# Designing an antibody against a Nitrospinaceae DnaJ domain

A histidine in a loop stands out from an otherwise helical site on the target, a DnaJ domain-containing protein from Nitrospinaceae. All structures and binding effects here are computed predictions, not experimental findings.

Target: MIKTPYHVLELSPQASNDDIKKAYRKMASQYHPDRVNGEDEKTIAEAHSKFLEIQSAYQELGELRQF

Starting antibody Fv: VH: EVQLVQSGAEVKKPGSSVKVSCKASGYRFIYYNTNWVRQAPGQGLEWMGEIIPVLDKTFYAQKFQGRVTITADKSTSTAYMELSSLRSEDTAVYYCARLRIPGPDGYAMDYWGQGTTVTVSS VL: DIQMTQSPSSLSASVGDRVTITCRISENVSDELAWYQQKPGKAPKLLIYAADNLEDGVPSRFSGSGSGTDFTLTISSLQPEDFATYYCQHHDSYSSTFGQGTKLEIK

Backbone model:
């Protein structure tokens, strides 16, 4: 199933631009691969995959909302 | 230690191109955006563009659209900025800068290269 | 397009003075504003991020405030080494903008 960018950032489609930015900053920081240094290979790959989703969702919303 | 080391000064003729390199070390290059900023003599900072290596996406300031190309080589952790059709007003110092990860630290260019002087003259 | 205007464009002040530089932005940017110091011949140096967070290693006499469209950089007691040009900057999802700069001269 294709997740919407709102779903990826754990937001409703009614979220404000400020809500989107705050969610992105929190989740990008939480899942940044540098925060899992010293973990096993699988954990690092999972962080990379999640970080990529978060980055992509944020870029898509920034384009849509023009921020 | 985080470092951004840029290629050396260049003297170019009008109508030619210049390609500046920015080698990153001390961090995982693909997870940080790299920005290019220039500064003409006696002038302020002027943003040129950004590359997001993890997305393979690049953004350019409208002023430079069509003349600037920003690329990255992930295997060497090196970003490149190429400016074509050079004019005398392109004489400037060109900087690369790392965008810090978002979060409590915000959006900020926390590490900068030393700058590359490009002089465009006949 | 976001437009960013710093005030003043230049100023002169004495060692020990309190200095205030403002940045006004054409759109609400929440807390997404940074301040940089640049000395002649050097790359810019990050001072303040997310409007009011002091970068590690930056003296505590520097502080930032504001949100939305109006932001302020304050130097509480000016030192000789604070002679520099100061820039505000905003970065969004696809672009970045710098203010025009404020040149601070020490009397």
């Amino acid at each position: 199933m294709i997740k919407t960018p709102y779903h990826v950032l754990e937001l409703s489609p009614q979220a404000s631009n400020d809500d989107i930015k705050k969610a992105y900053r929190k989740m990008a920081s939480q899942y940044h691969p540098d925060r899992v240094n010293g973990e096993d290979e699988k954990t690092i790959a999972e962080a990379h995959s999640k970080f990529l989703e978060i980055q992509s969702a944020y870029q898509e919303l920034g384009e849509l909302r023009q921020f | 230690e985080v470092q951004l080391v840029q290629s050396g000064a260049e003297v170019k003729k009008p109508g030619s191109s210049v390609k500046v390199s920015c080698k990153a070390s001390g961090y995982r290059f693909i997870y940080y955006n790299t920005n290019w900023v220039r500064q003409a003599p006696g002038q302020g900072l002027e943003w040129m563009g950004e590359i997001i290596p993890v997305l393979d996406k690049t953004f350019y300031a409208q002023k430079f659209q069509g003349r600037v190309t920003i690329t990255a080589d992930k295997s060497t952790s090196t970003a490149y900025m190429e400016l074509s059709s050079l004019r005398s007003e392109d004489t400037a110092v060109y900087y690369c800068a790392r965008l810090r990860i978002p979060g409590p630290d915000g959006y900020a260019m926390d590490y900068w290269g030393q700058g590359t002087t490009v002089t465009v003259s006949s | 397009d976001i437009q960013m205007t710093q005030s003043p464009s230049s100023l002169s002040a004495s060692v020990g003075d309190r200095v205030t530089i403002t940045c006004r932005i054409s759109e609400n940017v929440s807390d997404e504003l940074a301040w940089y110091q640049q000395k002649p011949g050097k790359a810019p140096k990050l001072l303040i991020y997310a409007a009011d967070n002091l970068e590690d290693g930056v003296p505590s006499r520097f502080s930032g405030s504001g949100s939305g469209t109006d932001f302020t950089l304050t130097i509480s007691s000016l030192q000789p080494e604070d002679f520099a040009t100061y820039y505000c900057q905003h970065h969004d999802s696809y672009s970045s903008t710098f203010g025009q700069g404020t040149k601070l001269e020490i009397k």

Numbering is sequential along each chain. Each mutant is compared with the baseline, the best design so far.

## 1. What do heavy-chain Arg28→Thr and Pro104→Glu do?

Prediction: Affinity stays about level, and the baseline stands. In CDR-H1, Thr28 replaces a salt bridge to target Asp34 with a hydrogen bond and gives up target Pro33 and Asn37. In CDR-H3, Glu104 adds a backbone hydrogen bond to target Arg25, perhaps compensating.

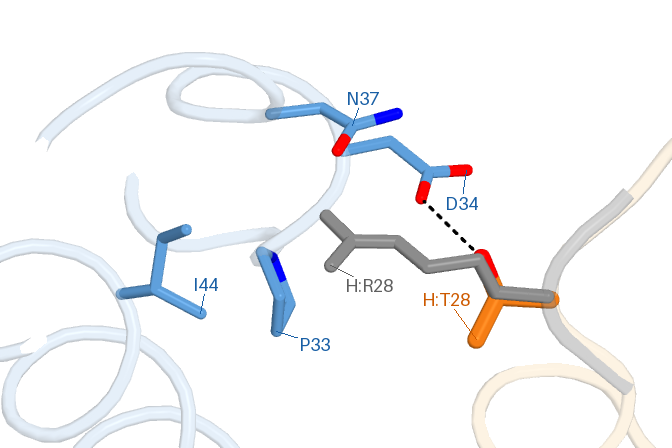
Heavy-chain Arg28→Thr, old side chain gray and new orange, with target Pro33, Asp34 and Asn37 in blue. Only one of the repeated predictions is pictured each time, with dashes for its possible hydrogen bonds; the discussion ignores those that don't recur across predictions.

## 2. How do heavy-chain Val54→Ile and light-chain Tyr94→Phe fare?

Prediction: The calculation favors this mutant, which becomes the baseline. In CDR-H2, the longer Ile54 nestles against target Phe51 and Leu52, a hydrophobic patch that valine only grazed. In CDR-L3, Phe94 keeps target Phe67 and adds Gly62. Either substitution could help.

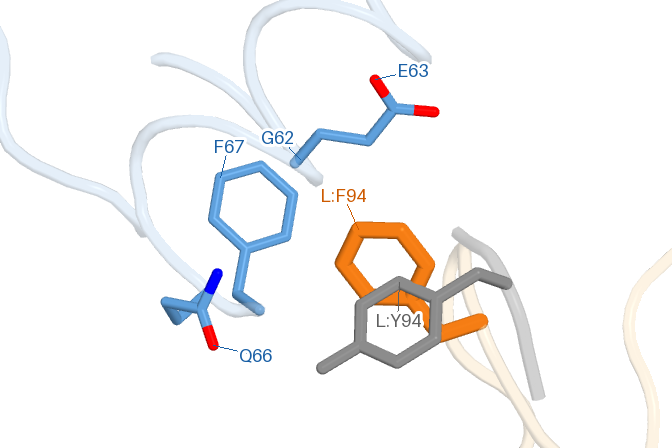
Light-chain Tyr94→Phe near target Gly62 and Phe67.

## 3. What about heavy-chain Tyr32→Arg, Pro102→Asn, Pro104→Gly and Tyr107→Ala?

Prediction: The mutant is disfavored by the calculation. In CDR-H1, Arg32 forms a salt bridge with target Asp34 but loses tyrosine's packing against target His32. In CDR-H3, Asn102 shifts from target Tyr24 to Arg25, and Ala107 also leaves that tyrosine. Removing two prolines may loosen the loop too.

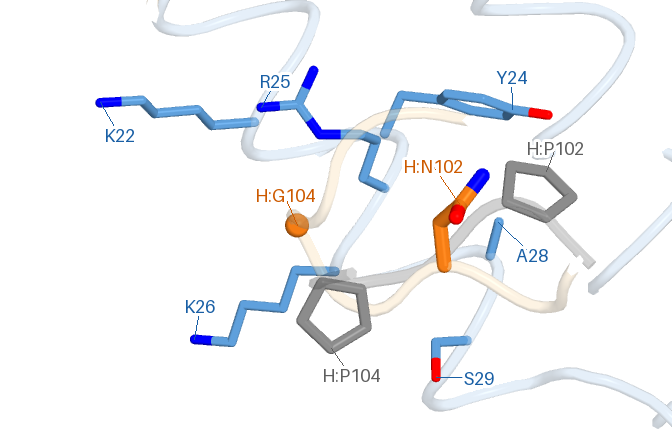
Heavy-chain Pro102→Asn and Pro104→Gly near target Tyr24 and Arg25.

## 4. What follows from heavy-chain Leu55→Tyr and Phe59→Ser?

Prediction: Affinity falls sharply. In CDR-H2, Leu55 lay along target Gln55, Ser56 and Gln59; tyrosine keeps only the serine, hydrogen-bonding to it. Ser59 loses a faint contact. Neighboring heavy-chain Ile54 leaves target Phe51, suggesting that the bulky ring disturbs the loop's fit.

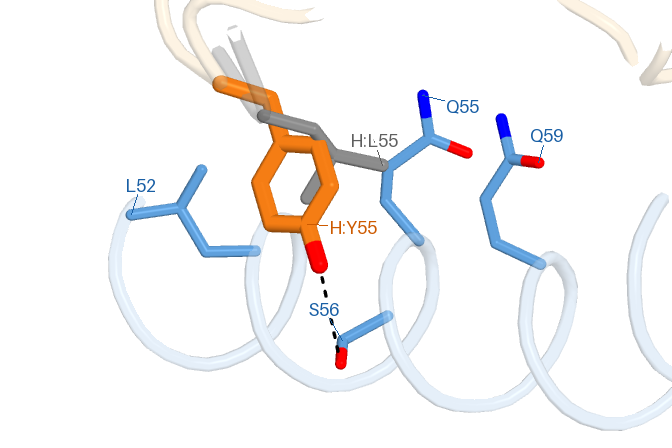
Heavy-chain Leu55→Tyr near target Gln55, Ser56 and Gln59.

## 5. How do heavy-chain Tyr31→Asp and Pro102→Met compare?

Prediction: The calculation strongly disfavors them and finds no reliable binding arrangement. Tyr31, in CDR-H1, rested against target His32, Pro33, His48 and Phe51, hydrogen-bonding to both histidines. A short, charged aspartate probably cannot fill that space, though replacing Pro102 beside target Tyr24 may also contribute.

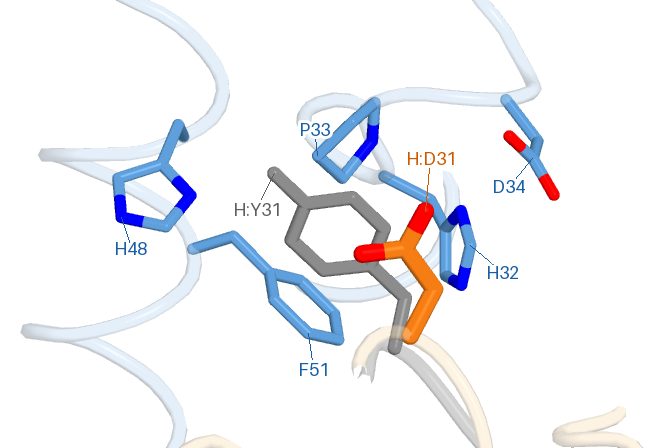
Heavy-chain Tyr31→Asp, laid onto the earlier design's pose, near target His32, Pro33, His48 and Phe51.

## 6. What happens with heavy-chain Ile54→Gln, Leu55→Tyr and Pro102→Tyr?

Prediction: Affinity falls steeply, and the antibody's placement becomes uncertain. Polar glutamine seems a poor partner for target Phe51 and Leu52, and Tyr55 again replaces the leucine lying along that helix. The effect of Tyr102 cannot be separated.

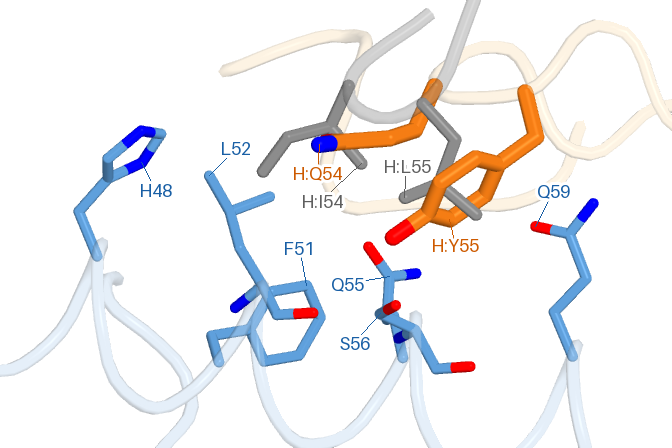
Heavy-chain Ile54→Gln and Leu55→Tyr near target Phe51, Leu52 and Gln55.

## 7. Where do heavy-chain Arg28→Lys, Tyr32→Trp and Lys57→Asn lead?

Prediction: The calculation disfavors the trio. Trp32 preserves tyrosine's contacts, but Lys28 lacks arginine's salt bridge to target Asp34. In CDR-H2, Asn57 trades a salt bridge with target Glu63 for a hydrogen bond to target Gln59. Lost charge pairing is a plausible cost.

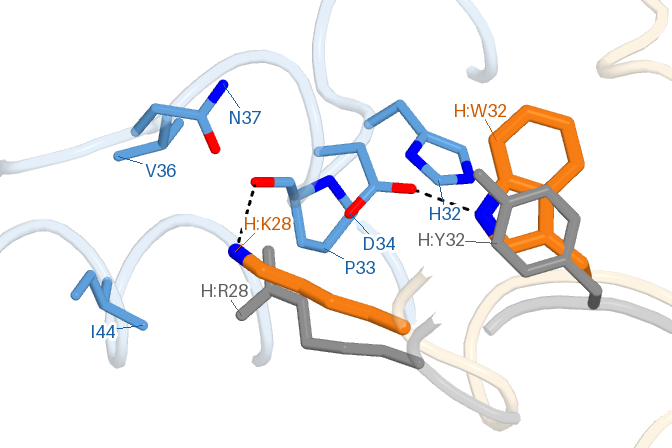
Heavy-chain Arg28→Lys and Tyr32→Trp near target His32, Pro33 and Asp34.

## 8. What about heavy-chain Phe59→Leu with light-chain Asp31→Tyr, Ser93→Pro and Phe94→Tyr?

Prediction: Affinity falls. Leu59 remains marginal. Light-chain Pro93 adds packing with target Phe67, and Tyr94 hydrogen-bonds to the target backbone at Gln59 and Glu63. These gains may be outweighed in CDR-L1, where Tyr31 reduces a salt bridge with target Arg25 to a hydrogen bond.

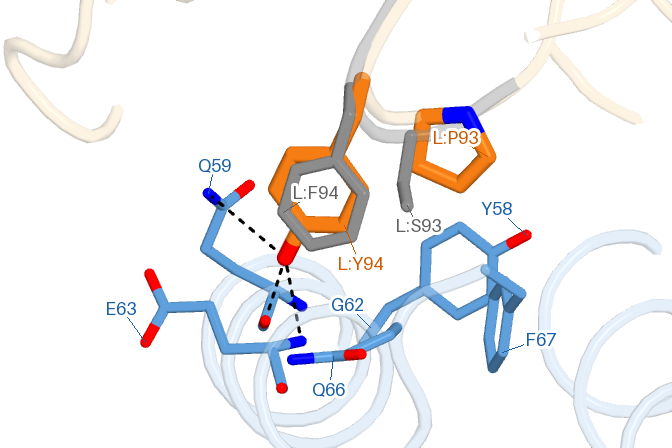
Light-chain Ser93→Pro and Phe94→Tyr near target Tyr58, Gln59 and Phe67.

## 9. How do heavy-chain Pro102→Tyr and Pro104→Glu fare with light-chain Ser93→His?

Prediction: Affinity rises, and all three substitutions enter the baseline. Glu104, replacing a loosely touching proline, makes a backbone hydrogen bond to target Arg25 and rests against Lys26; an acid plausibly suits this basic stretch. Tyr102 makes no lasting contact, while heavy-chain Ile101 moves from target His32 to Tyr24 and Arg25. Light-chain His93 meets target Phe67, where serine met Tyr58. No single substitution can take the credit.

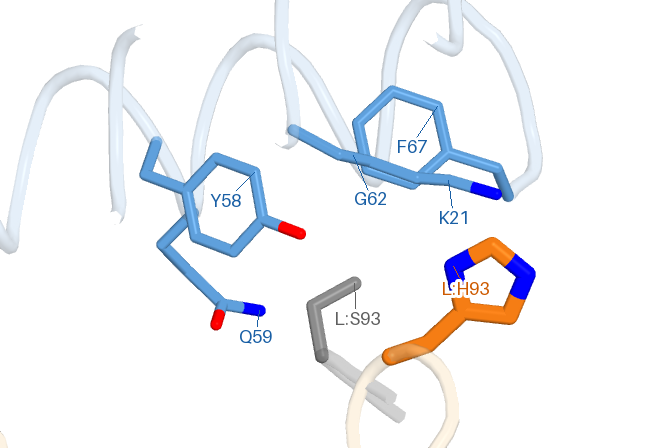
Light-chain Ser93→His near target Tyr58 and Phe67.

## 10. What do heavy-chain Leu55→Val and Gly103→Leu change?

Prediction: This pair is heavily disfavored by the calculation. Val55 keeps target Gln55 and Gln59, and Leu103 gains contacts with target Lys26 and Ser29, so the contacts do not explain the drop. CDR-H3 may need glycine's backbone freedom.

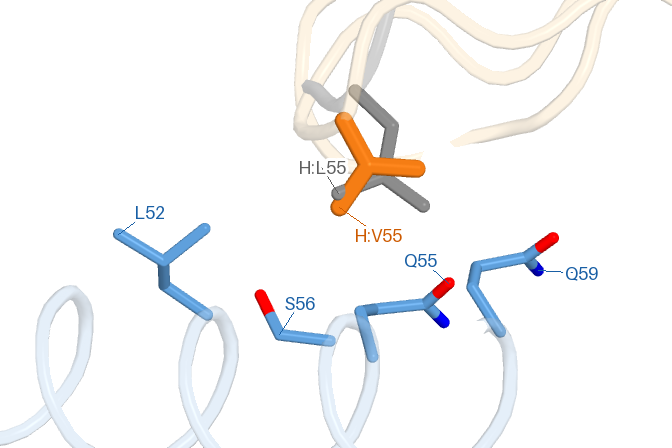
Heavy-chain Leu55→Val near target Gln55 and Gln59.

## 11. What comes of heavy-chain Tyr32→Ile and Ile54→Val?

Prediction: Affinity falls a long way, with no dependable model of the complex. Isoleucine lacks the ring that lay against target His32 and the hydroxyl for target Asp34. Valine offers less to target Phe51 and Leu52, but the starting design accommodated it, making Ile32 the stronger suspect.

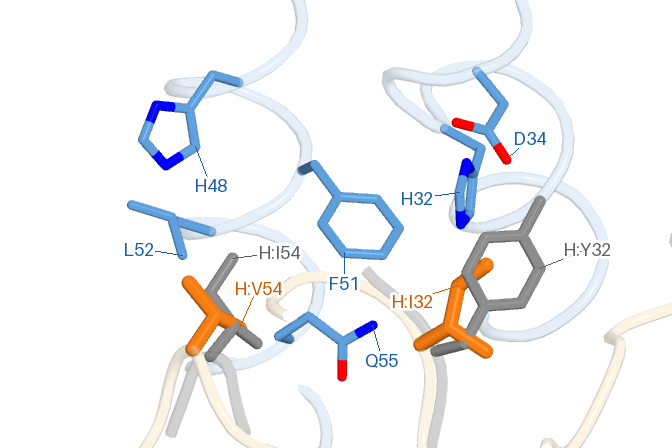
Heavy-chain Tyr32→Ile and Ile54→Val near target His32, Asp34, Phe51 and Leu52.

## 12. What about heavy-chain Arg28→Thr, Ile52→Val and Arg100→Lys with light-chain Phe94→Pro?

Prediction: Favored by the calculation, this mutant becomes the baseline. The contacts do not show why. Thr28 merely brushes target Asp34 where arginine formed a salt bridge, and light-chain Pro94 gives up target Tyr58. Heavy-chain positions 52 and 100 make little or no contact, before or after.

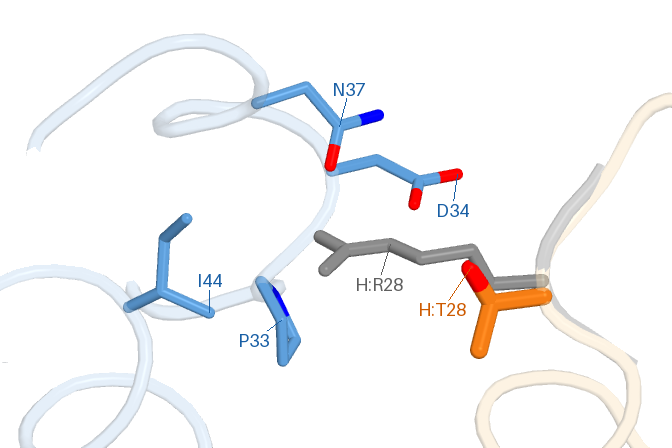
Heavy-chain Arg28→Thr near target Pro33, Asp34 and Asn37.

## 13. How do heavy-chain Tyr107→Ile and Met109→Phe fare with light-chain Asp92→Glu?

Prediction: Affinity is essentially unchanged, so the baseline stays. Ile107 still lies against target Arg25, Glu92 preserves CDR-L3's salt bridge to target Lys21, and position 109 remains out of contact. The substitutions appear to do the same jobs as their predecessors.

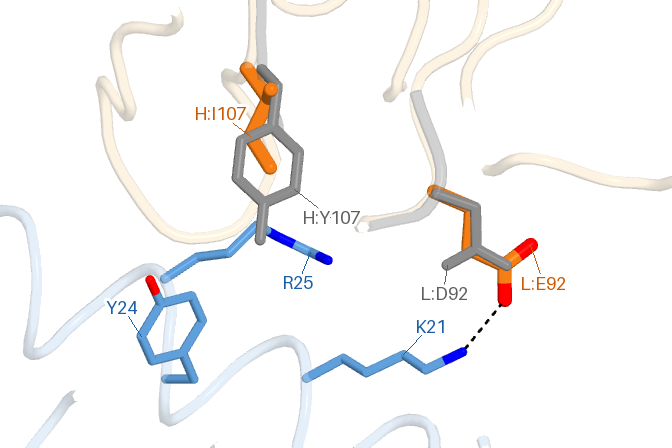
Heavy-chain Tyr107→Ile and light-chain Asp92→Glu near target Lys21 and Arg25.

## 14. What follows from heavy-chain Phe59→Leu, Ile101→Phe and Gly106→Leu?

Prediction: Affinity falls markedly, and no trustworthy pose emerges. Ile101 fitted against target Tyr24 and Arg25, with Gly106 skimming that arginine. Enlarging both may crowd CDR-H3, although Leu59, replacing a residue that grazed target Gln59, could share the blame.

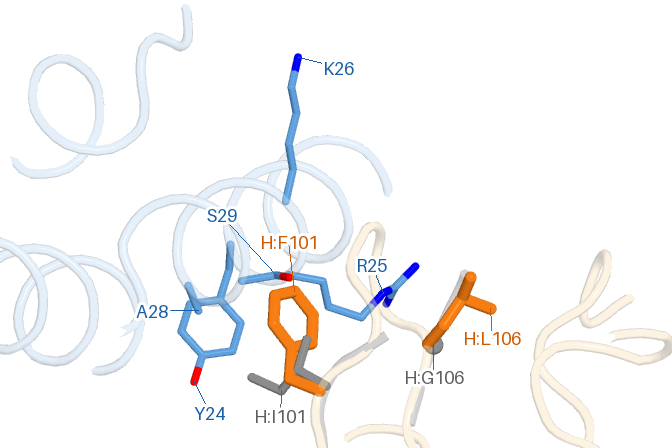
Heavy-chain Ile101→Phe and Gly106→Leu, laid onto the earlier design's pose, near target Tyr24 and Arg25.

## 15. What do heavy-chain Tyr32→Thr and Lys57→Thr do?

Prediction: The calculation disfavors the pair. Thr32 scarcely reaches target His32 and loses target Asp34, though heavy-chain Thr28 now hydrogen-bonds to that aspartate. Thr57 hydrogen-bonds to target Gln59 but forfeits the salt bridge with Glu63. Threonine seems too short for either original role.

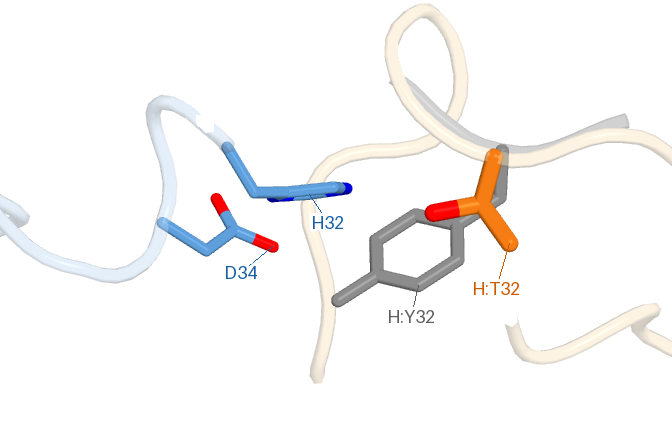
Heavy-chain Tyr32→Thr near target His32 and Asp34.

## 16. How do heavy-chain Ile30→Asp, Val52→Phe and Leu55→Ser compare?

Prediction: Affinity falls, despite added light-chain contacts with target Lys21 and Tyr58. Asp30 loses a faint touch on target His48, and Phe52 stays marginal. Ser55 exchanges leucine's packing for a hydrogen bond to target Gln59, and heavy-chain Ile54 leaves target Phe51. Poorer hydrophobic contact is a likely cost.

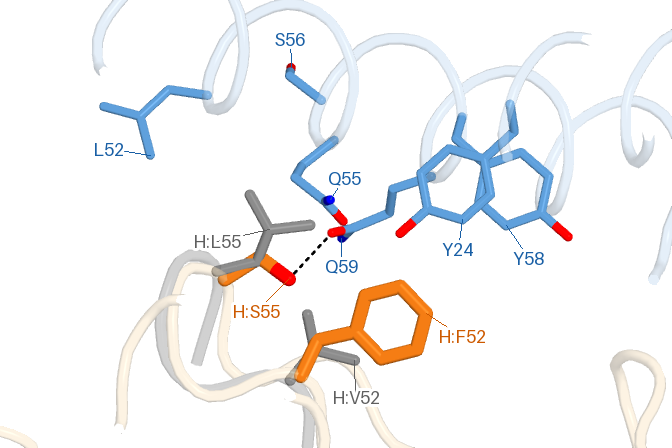
Heavy-chain Val52→Phe and Leu55→Ser near target Tyr24, Gln55 and Gln59.

## Which design comes out ahead?

Mutant 12 is the overall best, with a confidently modelled interface and far higher predicted affinity than the start. It carries heavy-chain Arg28→Thr, Ile52→Val, Val54→Ile, Arg100→Lys, Pro102→Tyr and Pro104→Glu, plus light-chain Ser93→His and Tyr94→Pro.

Final design: VH: EVQLVQSGAEVKKPGSSVKVSCKASGYTFIYYNTNWVRQAPGQGLEWMGEIVPILDKTFYAQKFQGRVTITADKSTSTAYMELSSLRSEDTAVYYCARLKIYGEDGYAMDYWGQGTTVTVSS VL: DIQMTQSPSSLSASVGDRVTITCRISENVSDELAWYQQKPGKAPKLLIYAADNLEDGVPSRFSGSGSGTDFTLTISSLQPEDFATYYCQHHDHPSSTFGQGTKLEIK

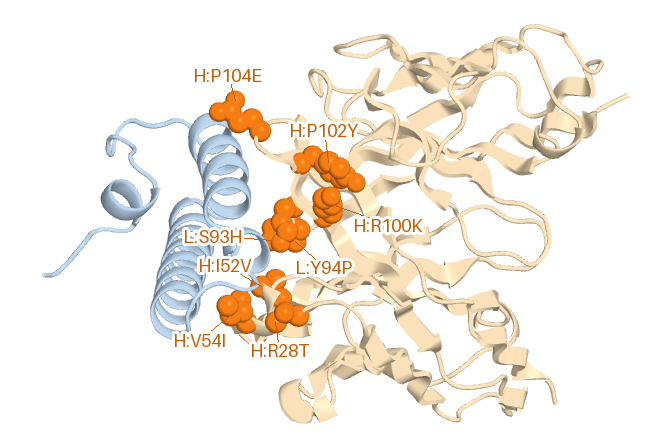
The final complex, target pale blue and binder pale orange, with side chains that differ from the start as orange spheres.

## What does this target want from a binder?

Substitutions always came in groups, so individual preferences are inferred. The predictions favor tyrosines at heavy-chain 31 and 32, around target His32, Pro33 and Asp34. Along the target helix from Phe51 to Glu63, they favor aliphatic heavy-chain Ile54 and Leu55, followed by positively charged Lys57.

The target's basic stretch suits acids: heavy-chain Glu104 beside Lys26, light-chain Glu32 paired with Arg25, and light-chain Asp92 with Lys21. Heavy-chain Ile101 and Tyr107 add packing around target Arg25, and light-chain His93 ends up against target Tyr58. Heavy-chain 28 and light-chain 94 appear more forgiving.

The predictions argue against replacing either CDR-H1 tyrosine, making heavy-chain 54 or 55 smaller or polar, removing the charge at heavy-chain 57, and putting bulky side chains in place of heavy-chain Gly103 or Gly106.